Shaping a Minibinder for Quinolinate Synthase

Quinolinate synthase is a bacterial enzyme that makes a precursor of NAD. Its site for the binder combines several helices with neighbouring loops.

Target sequence: MLDLFENQNQQNDENNGSHKPIISEEELSDADVLVELKKIKEELKDQVVVLGHHYQQDDVISFADIIGDSLQLAREAANLDKPFIIFCGVHFMAETTDMLTKAHQKVILPDLRAGCSMADMAKRSEIDKAWAFMQKSTKEKIIPVTYINCAATLKAFVGDNDGSICTSSNAEKIIKWALDQGEKLLFFPDQHLGRNTCFKMGIPLSDMVVYNPNMLNGGLTAAQIDKSKVILWYGFCSVHQGFTLDQVHATKKKDPTMTVIVHPECNFEVTQAADDNGSTSYIIEKIAKSPAGSKFAVGTEINLVNRLAQEFLDKTIVSLSPYQCLCTTMYRVRPRWLLASFRAIKDNKPINIITVPEDIARSSIKALNRMLDIK

Starting binder, 65 residues: MKKKERFLKIEDVENFLRELEDITEYFEEEIKKAIKKGDEEELEKALKSFIWNVKQAYKNFLMRI

All structures and effects on binding described here are computed predictions, not laboratory measurements.

The site includes the target's loop from Pro322 to Leu326, the helical residues Thr328 and Tyr331, and the positively charged Arg113, Arg332 and Arg334. The binder presents two helices, while its N-terminal loop lies beside the target's Pro213 and Asn214. Each variant is built on and compared with the working design, the best so far.

The replacement W52Y, in the binder's second helix, is predicted to impair binding. Trp52 rests against the target's Gly242, Tyr323 and Cys325. Tyrosine keeps the latter contacts and hydrogen-bonds to the Gly242 backbone, but the binder shifts and its N-terminal contacts rearrange. The broader tryptophan ring probably fills this space better, so Trp52 stays.

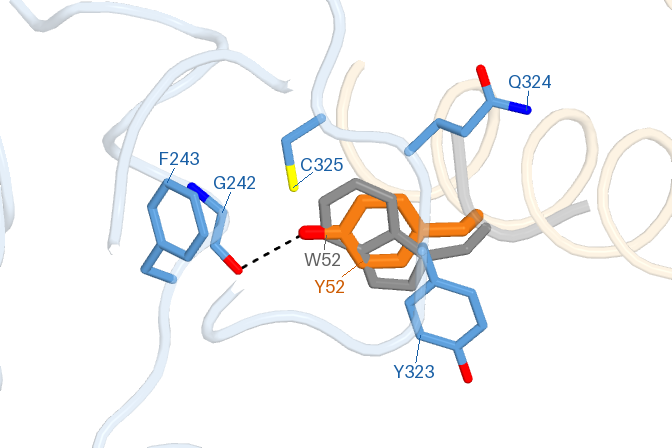
W52Y beside the target's Gly242, Tyr323 and Cys325, with the old side chain gray, the new one orange and target residues blue. Each close-up shows one of several predicted models, with close polar atoms joined by dashes; the text goes by what most predictions agree on, which may be fewer bonds.

With L17M, in the first helix, predicted binding is essentially unchanged. Neither leucine nor methionine makes steady contact with the target, so this hydrophobic exchange has little to alter at the interface. Leu17 is retained.

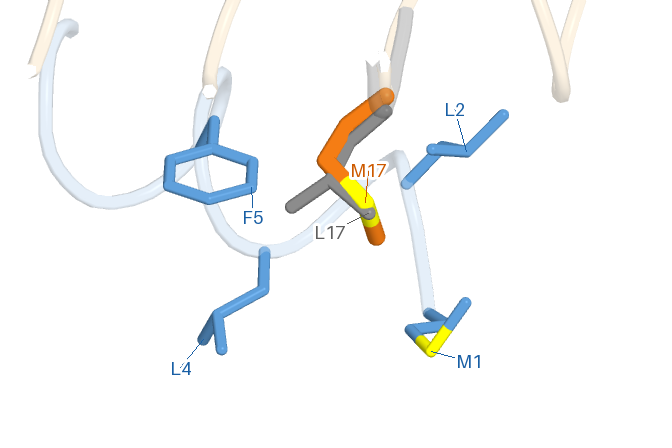
L17M with the target's Met1, Leu2, Leu4 and Phe5.

Predicted binding is much weaker with Y26K, also in the first helix. Tyr26 lies against the target's Leu326 and Tyr331 and hydrogen-bonds to Gln324, whereas the lysine variant cannot be placed with confidence. A flexible, charged chain is presumably a poor substitute for a ring on this largely nonpolar patch. The replacement is dropped.

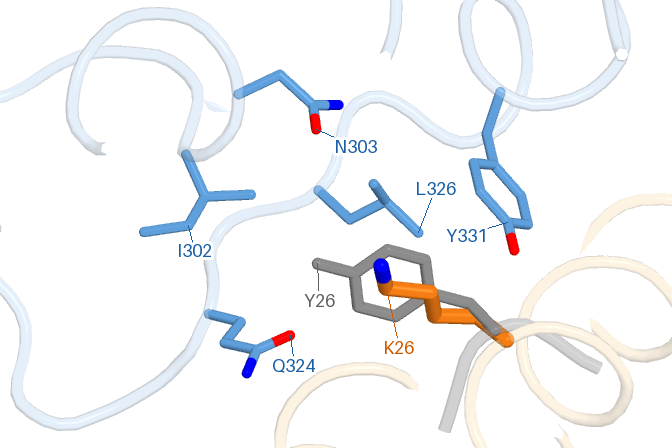
Y26K among the target's Ile302, Gln324, Leu326 and Tyr331.

In the second helix, S49V is predicted to impair binding. Ser49 sits against the target's Tyr323 and Gln324 and forms a hydrogen bond with the Gln324 backbone. Valine preserves the packing but has no hydroxyl for that bond, and the binder shifts. Either the lost bond or the added bulk could be responsible. Ser49 remains.

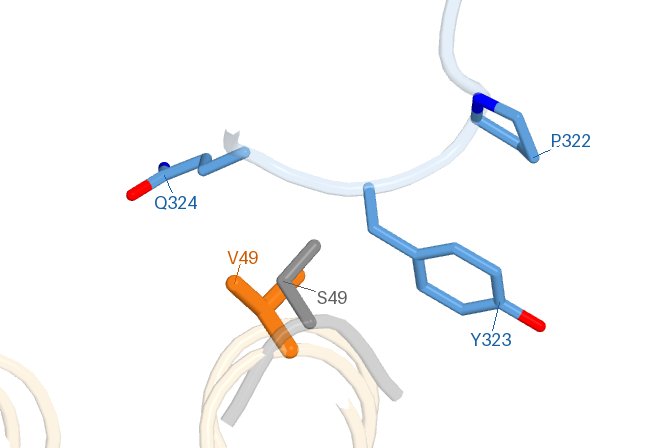
S49V next to the target's Pro322, Tyr323 and Gln324.

R6L, in the N-terminal loop, leaves predicted binding about the same. Arg6 touches and hydrogen-bonds to the target's Asn214, while leucine finds no lasting partner. Some contacts of the binder's Met1 and Lys4 disappear too, which suggests that these particular interactions contribute little. With nothing gained, Arg6 is kept.

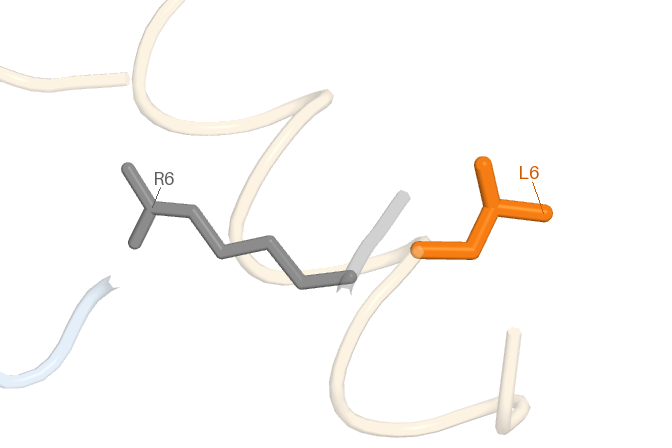
R6L, with the old binder laid onto the new pose and no target residue near enough to draw.

The combination N15D/E19D/R64F is predicted to improve binding. In the first helix, Asn15 has no steady partner, but Asp15 forms a salt bridge with the target's Arg113. Glu19 only leans on Thr328, whereas the shorter Asp19 also hydrogen-bonds to it and pairs with Arg332. At the end of the second helix, Phe64 gives up the contacts of Arg64 with the target's Ser117, Met121 and Asn214.

Well-placed carboxylates plausibly suit this arginine-rich surface, although no single replacement can be credited. All three enter the working design.

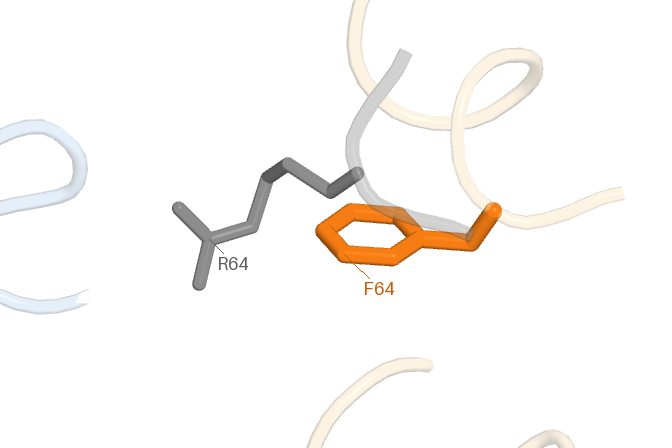
R64F, with the old binder laid onto the new pose and no target residue within drawing range.

Y26S makes predicted binding much weaker. The ring's packing against the target's Leu326 and Tyr331 gives way to no reliable arrangement at all. Serine offers a hydroxyl, as tyrosine does, but is probably too short to cover the patch or reach Gln324. Tyr26 stays.

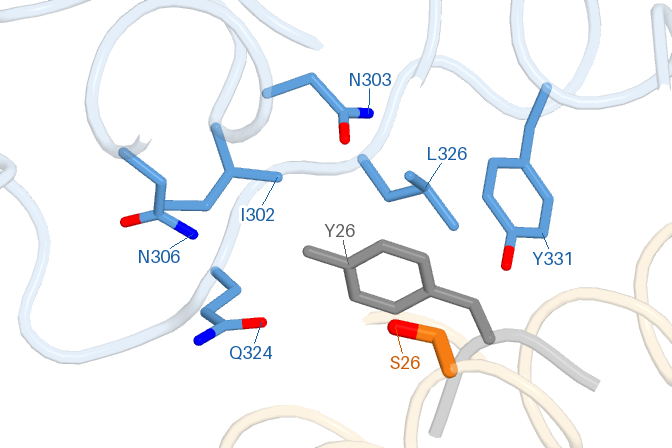
Y26S with the target's Ile302, Gln324, Leu326 and Tyr331.

The variant D19S/Y26V/K48R is predicted to impair binding severely. The binder adopts a different pose, in which Ser19 lacks the hold of Asp19 on the target's Thr328 and Arg332. Val26 touches Thr328 and Tyr331 but loses Leu326 and the hydrogen bond to Gln324. In the second helix, Arg48 only grazes Tyr323, against which Lys48 rests. Loss of the ring at position 26 is a likely contributor, given the earlier variants, but the effects cannot be separated. None of the three is adopted.

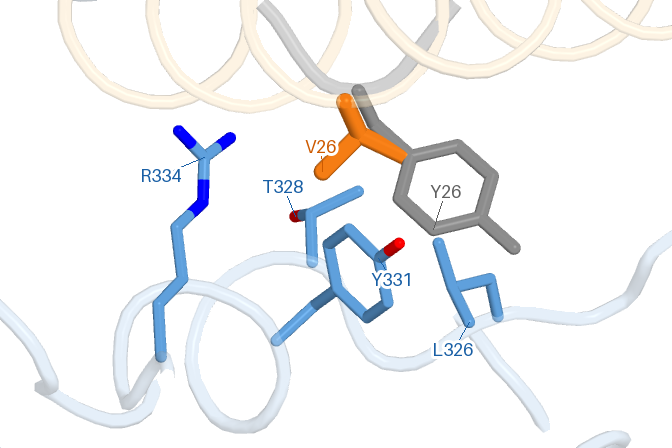
Y26V near the target's Leu326, Thr328, Tyr331 and Arg334, with the old binder laid onto the new pose.

For D22S, in the first helix, predicted binding is stronger. Asp22 touches the target's Thr328 and forms salt bridges with Arg332 and Arg334. Serine surrenders the charge but hydrogen-bonds to Arg332 and the Thr328 backbone, and it adds packing against Tyr331. Nearby, the binder's Glu21 takes over from Asp15 as the partner of Arg113.

A small polar side chain seems to fit more snugly here, and close fit can outweigh salt bridges that must compete with water. Ser22 joins the working design.

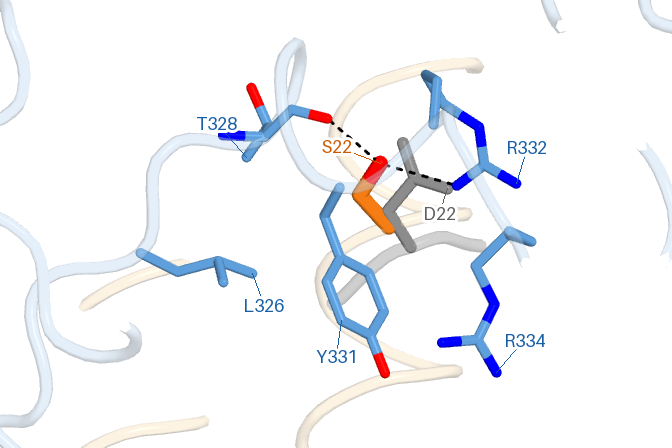
D22S beside the target's Thr328, Tyr331, Arg332 and Arg334.

Near the end of the second helix, M63Y has no appreciable effect on predicted binding. Met63 touches the target's Phe236. Tyrosine also reaches Met121 and Tyr234 and makes hydrogen bonds involving Met121 and Asn214, while salt bridges along the first helix change partners. The contacts do not explain why the wider footprint brings no benefit. Met63 is kept.

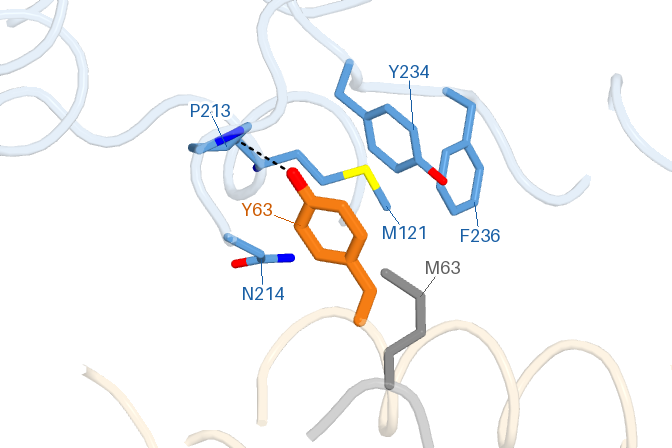
M63Y among the target's Met121, Asn214, Tyr234 and Phe236.

Y26F/S49T/Q56R is predicted to impair binding greatly. Phe26 preserves the packing of Tyr26 against the target's Ile302, Leu326 and Tyr331, but cannot hydrogen-bond to Gln324. Thr49 likewise keeps the packing of Ser49 and loses its bond to the Gln324 backbone. In the second helix, Arg56 bonds to the backbones of Ser238 and Leu326, where Gln56 has no steady contact. The loosened grip on Gln324 may outweigh these gains, though this variant cannot apportion the loss. The working design stands.

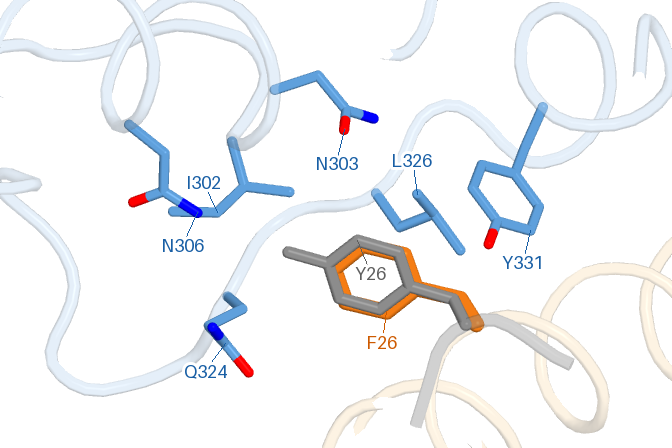
Y26F facing the target's Ile302, Gln324, Leu326 and Tyr331.

With D19L, predicted binding is far weaker. Asp19 touches and hydrogen-bonds to the target's Thr328, but the leucine variant yields no trustworthy placement. Leucine has a similar branched shape without the polarity, so the position probably needs a hydrogen-bonding group, with negative charge suiting the nearby Arg332. Asp19 is retained.

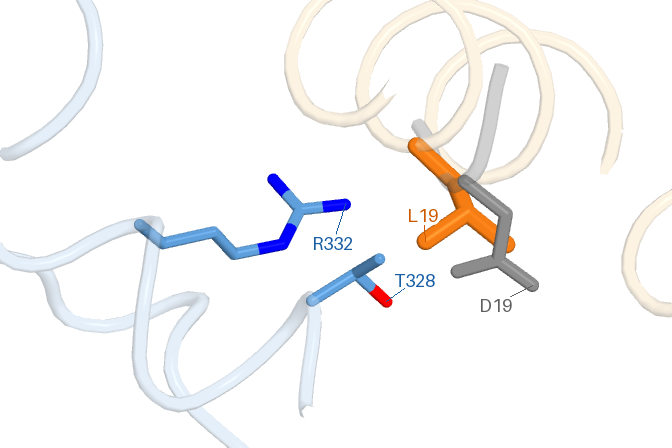
D19L next to the target's Thr328 and Arg332.

S22A/Y26F/N60D is predicted to impair binding. Ala22 still touches the target's Thr328 and Tyr331, but lacks the hydrogen bonds of Ser22. Phe26 again keeps the ring contacts without the bond to Gln324. Position 60, in the second helix, only brushes Ser238 as either asparagine or aspartate, and the binder as a whole shifts. The missing hydroxyls are a reasonable explanation, although neither is tested alone. These replacements are discarded.

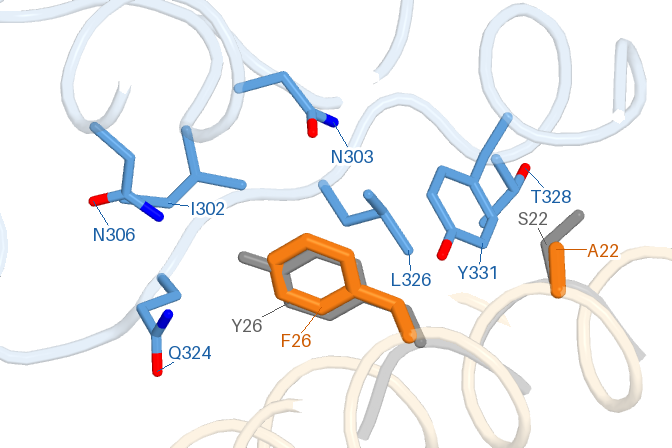
Y26F and S22A with the target's Gln324, Leu326, Thr328 and Tyr331.

S49T on its own gives much weaker predicted binding. Whereas Ser49 nestles against the target's Tyr323 and Gln324, the threonine variant has no dependable pose. Threonine retains a hydroxyl but, like valine, branches close to the backbone, and may be too crowded to bond to the Gln324 backbone. This replacement could account for much of the loss with Y26F/S49T/Q56R. Ser49 stays.

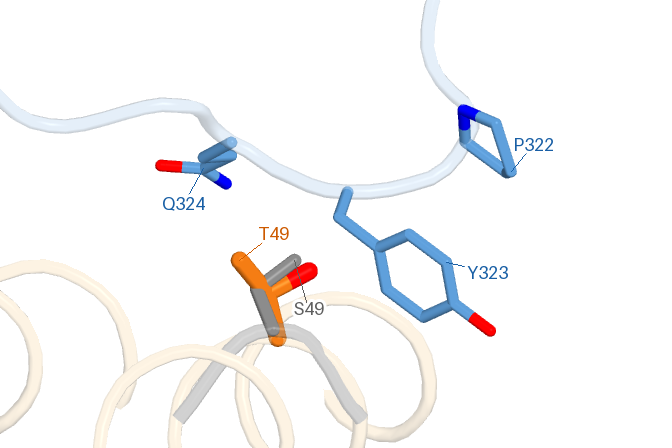
S49T against the target's Pro322, Tyr323 and Gln324.

The best design overall carries N15D/E19D/D22S/R64F. Its interface is modelled with confidence, and its predicted binding is much stronger than that of the starting binder.

Final sequence: MKKKERFLKIEDVEDFLRDLESITEYFEEEIKKAIKKGDEEELEKALKSFIWNVKQAYKNFLMFI

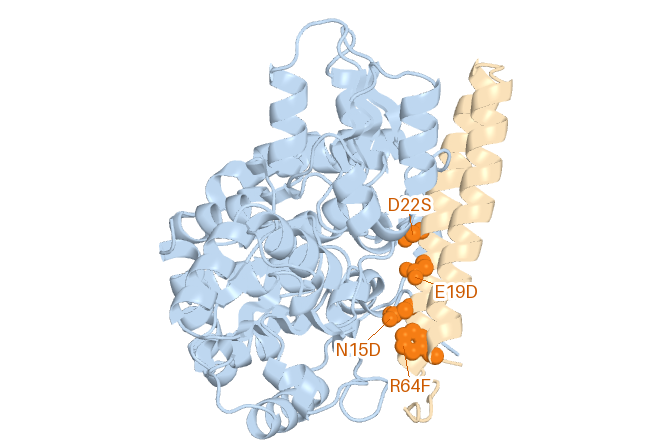
The final complex, with the target pale blue, the binder pale orange and side chains that differ from the start as orange spheres.

The predictions favor a binder that fits closely along the target from Tyr323 to Arg332. Binder position 26 is best served by tyrosine, whose ring covers Ile302, Leu326 and Tyr331 while its hydroxyl reaches Gln324. Position 49 calls for a small, unbranched serine to meet the Gln324 backbone, and position 52 for the broad ring of tryptophan. Beside the target's Thr328, aspartate at 19 and serine at 22 supply short-reaching hydrogen bonds, while the binder's Glu21 and Glu25 complement the surrounding arginines.

The same predictions argue against small or charged residues at 26, branched ones at 49 and leucine at 19. Positions 6, 17 and 63 tolerate the replacements tried, and extra contacts at the edge of the site do not by themselves strengthen predicted binding.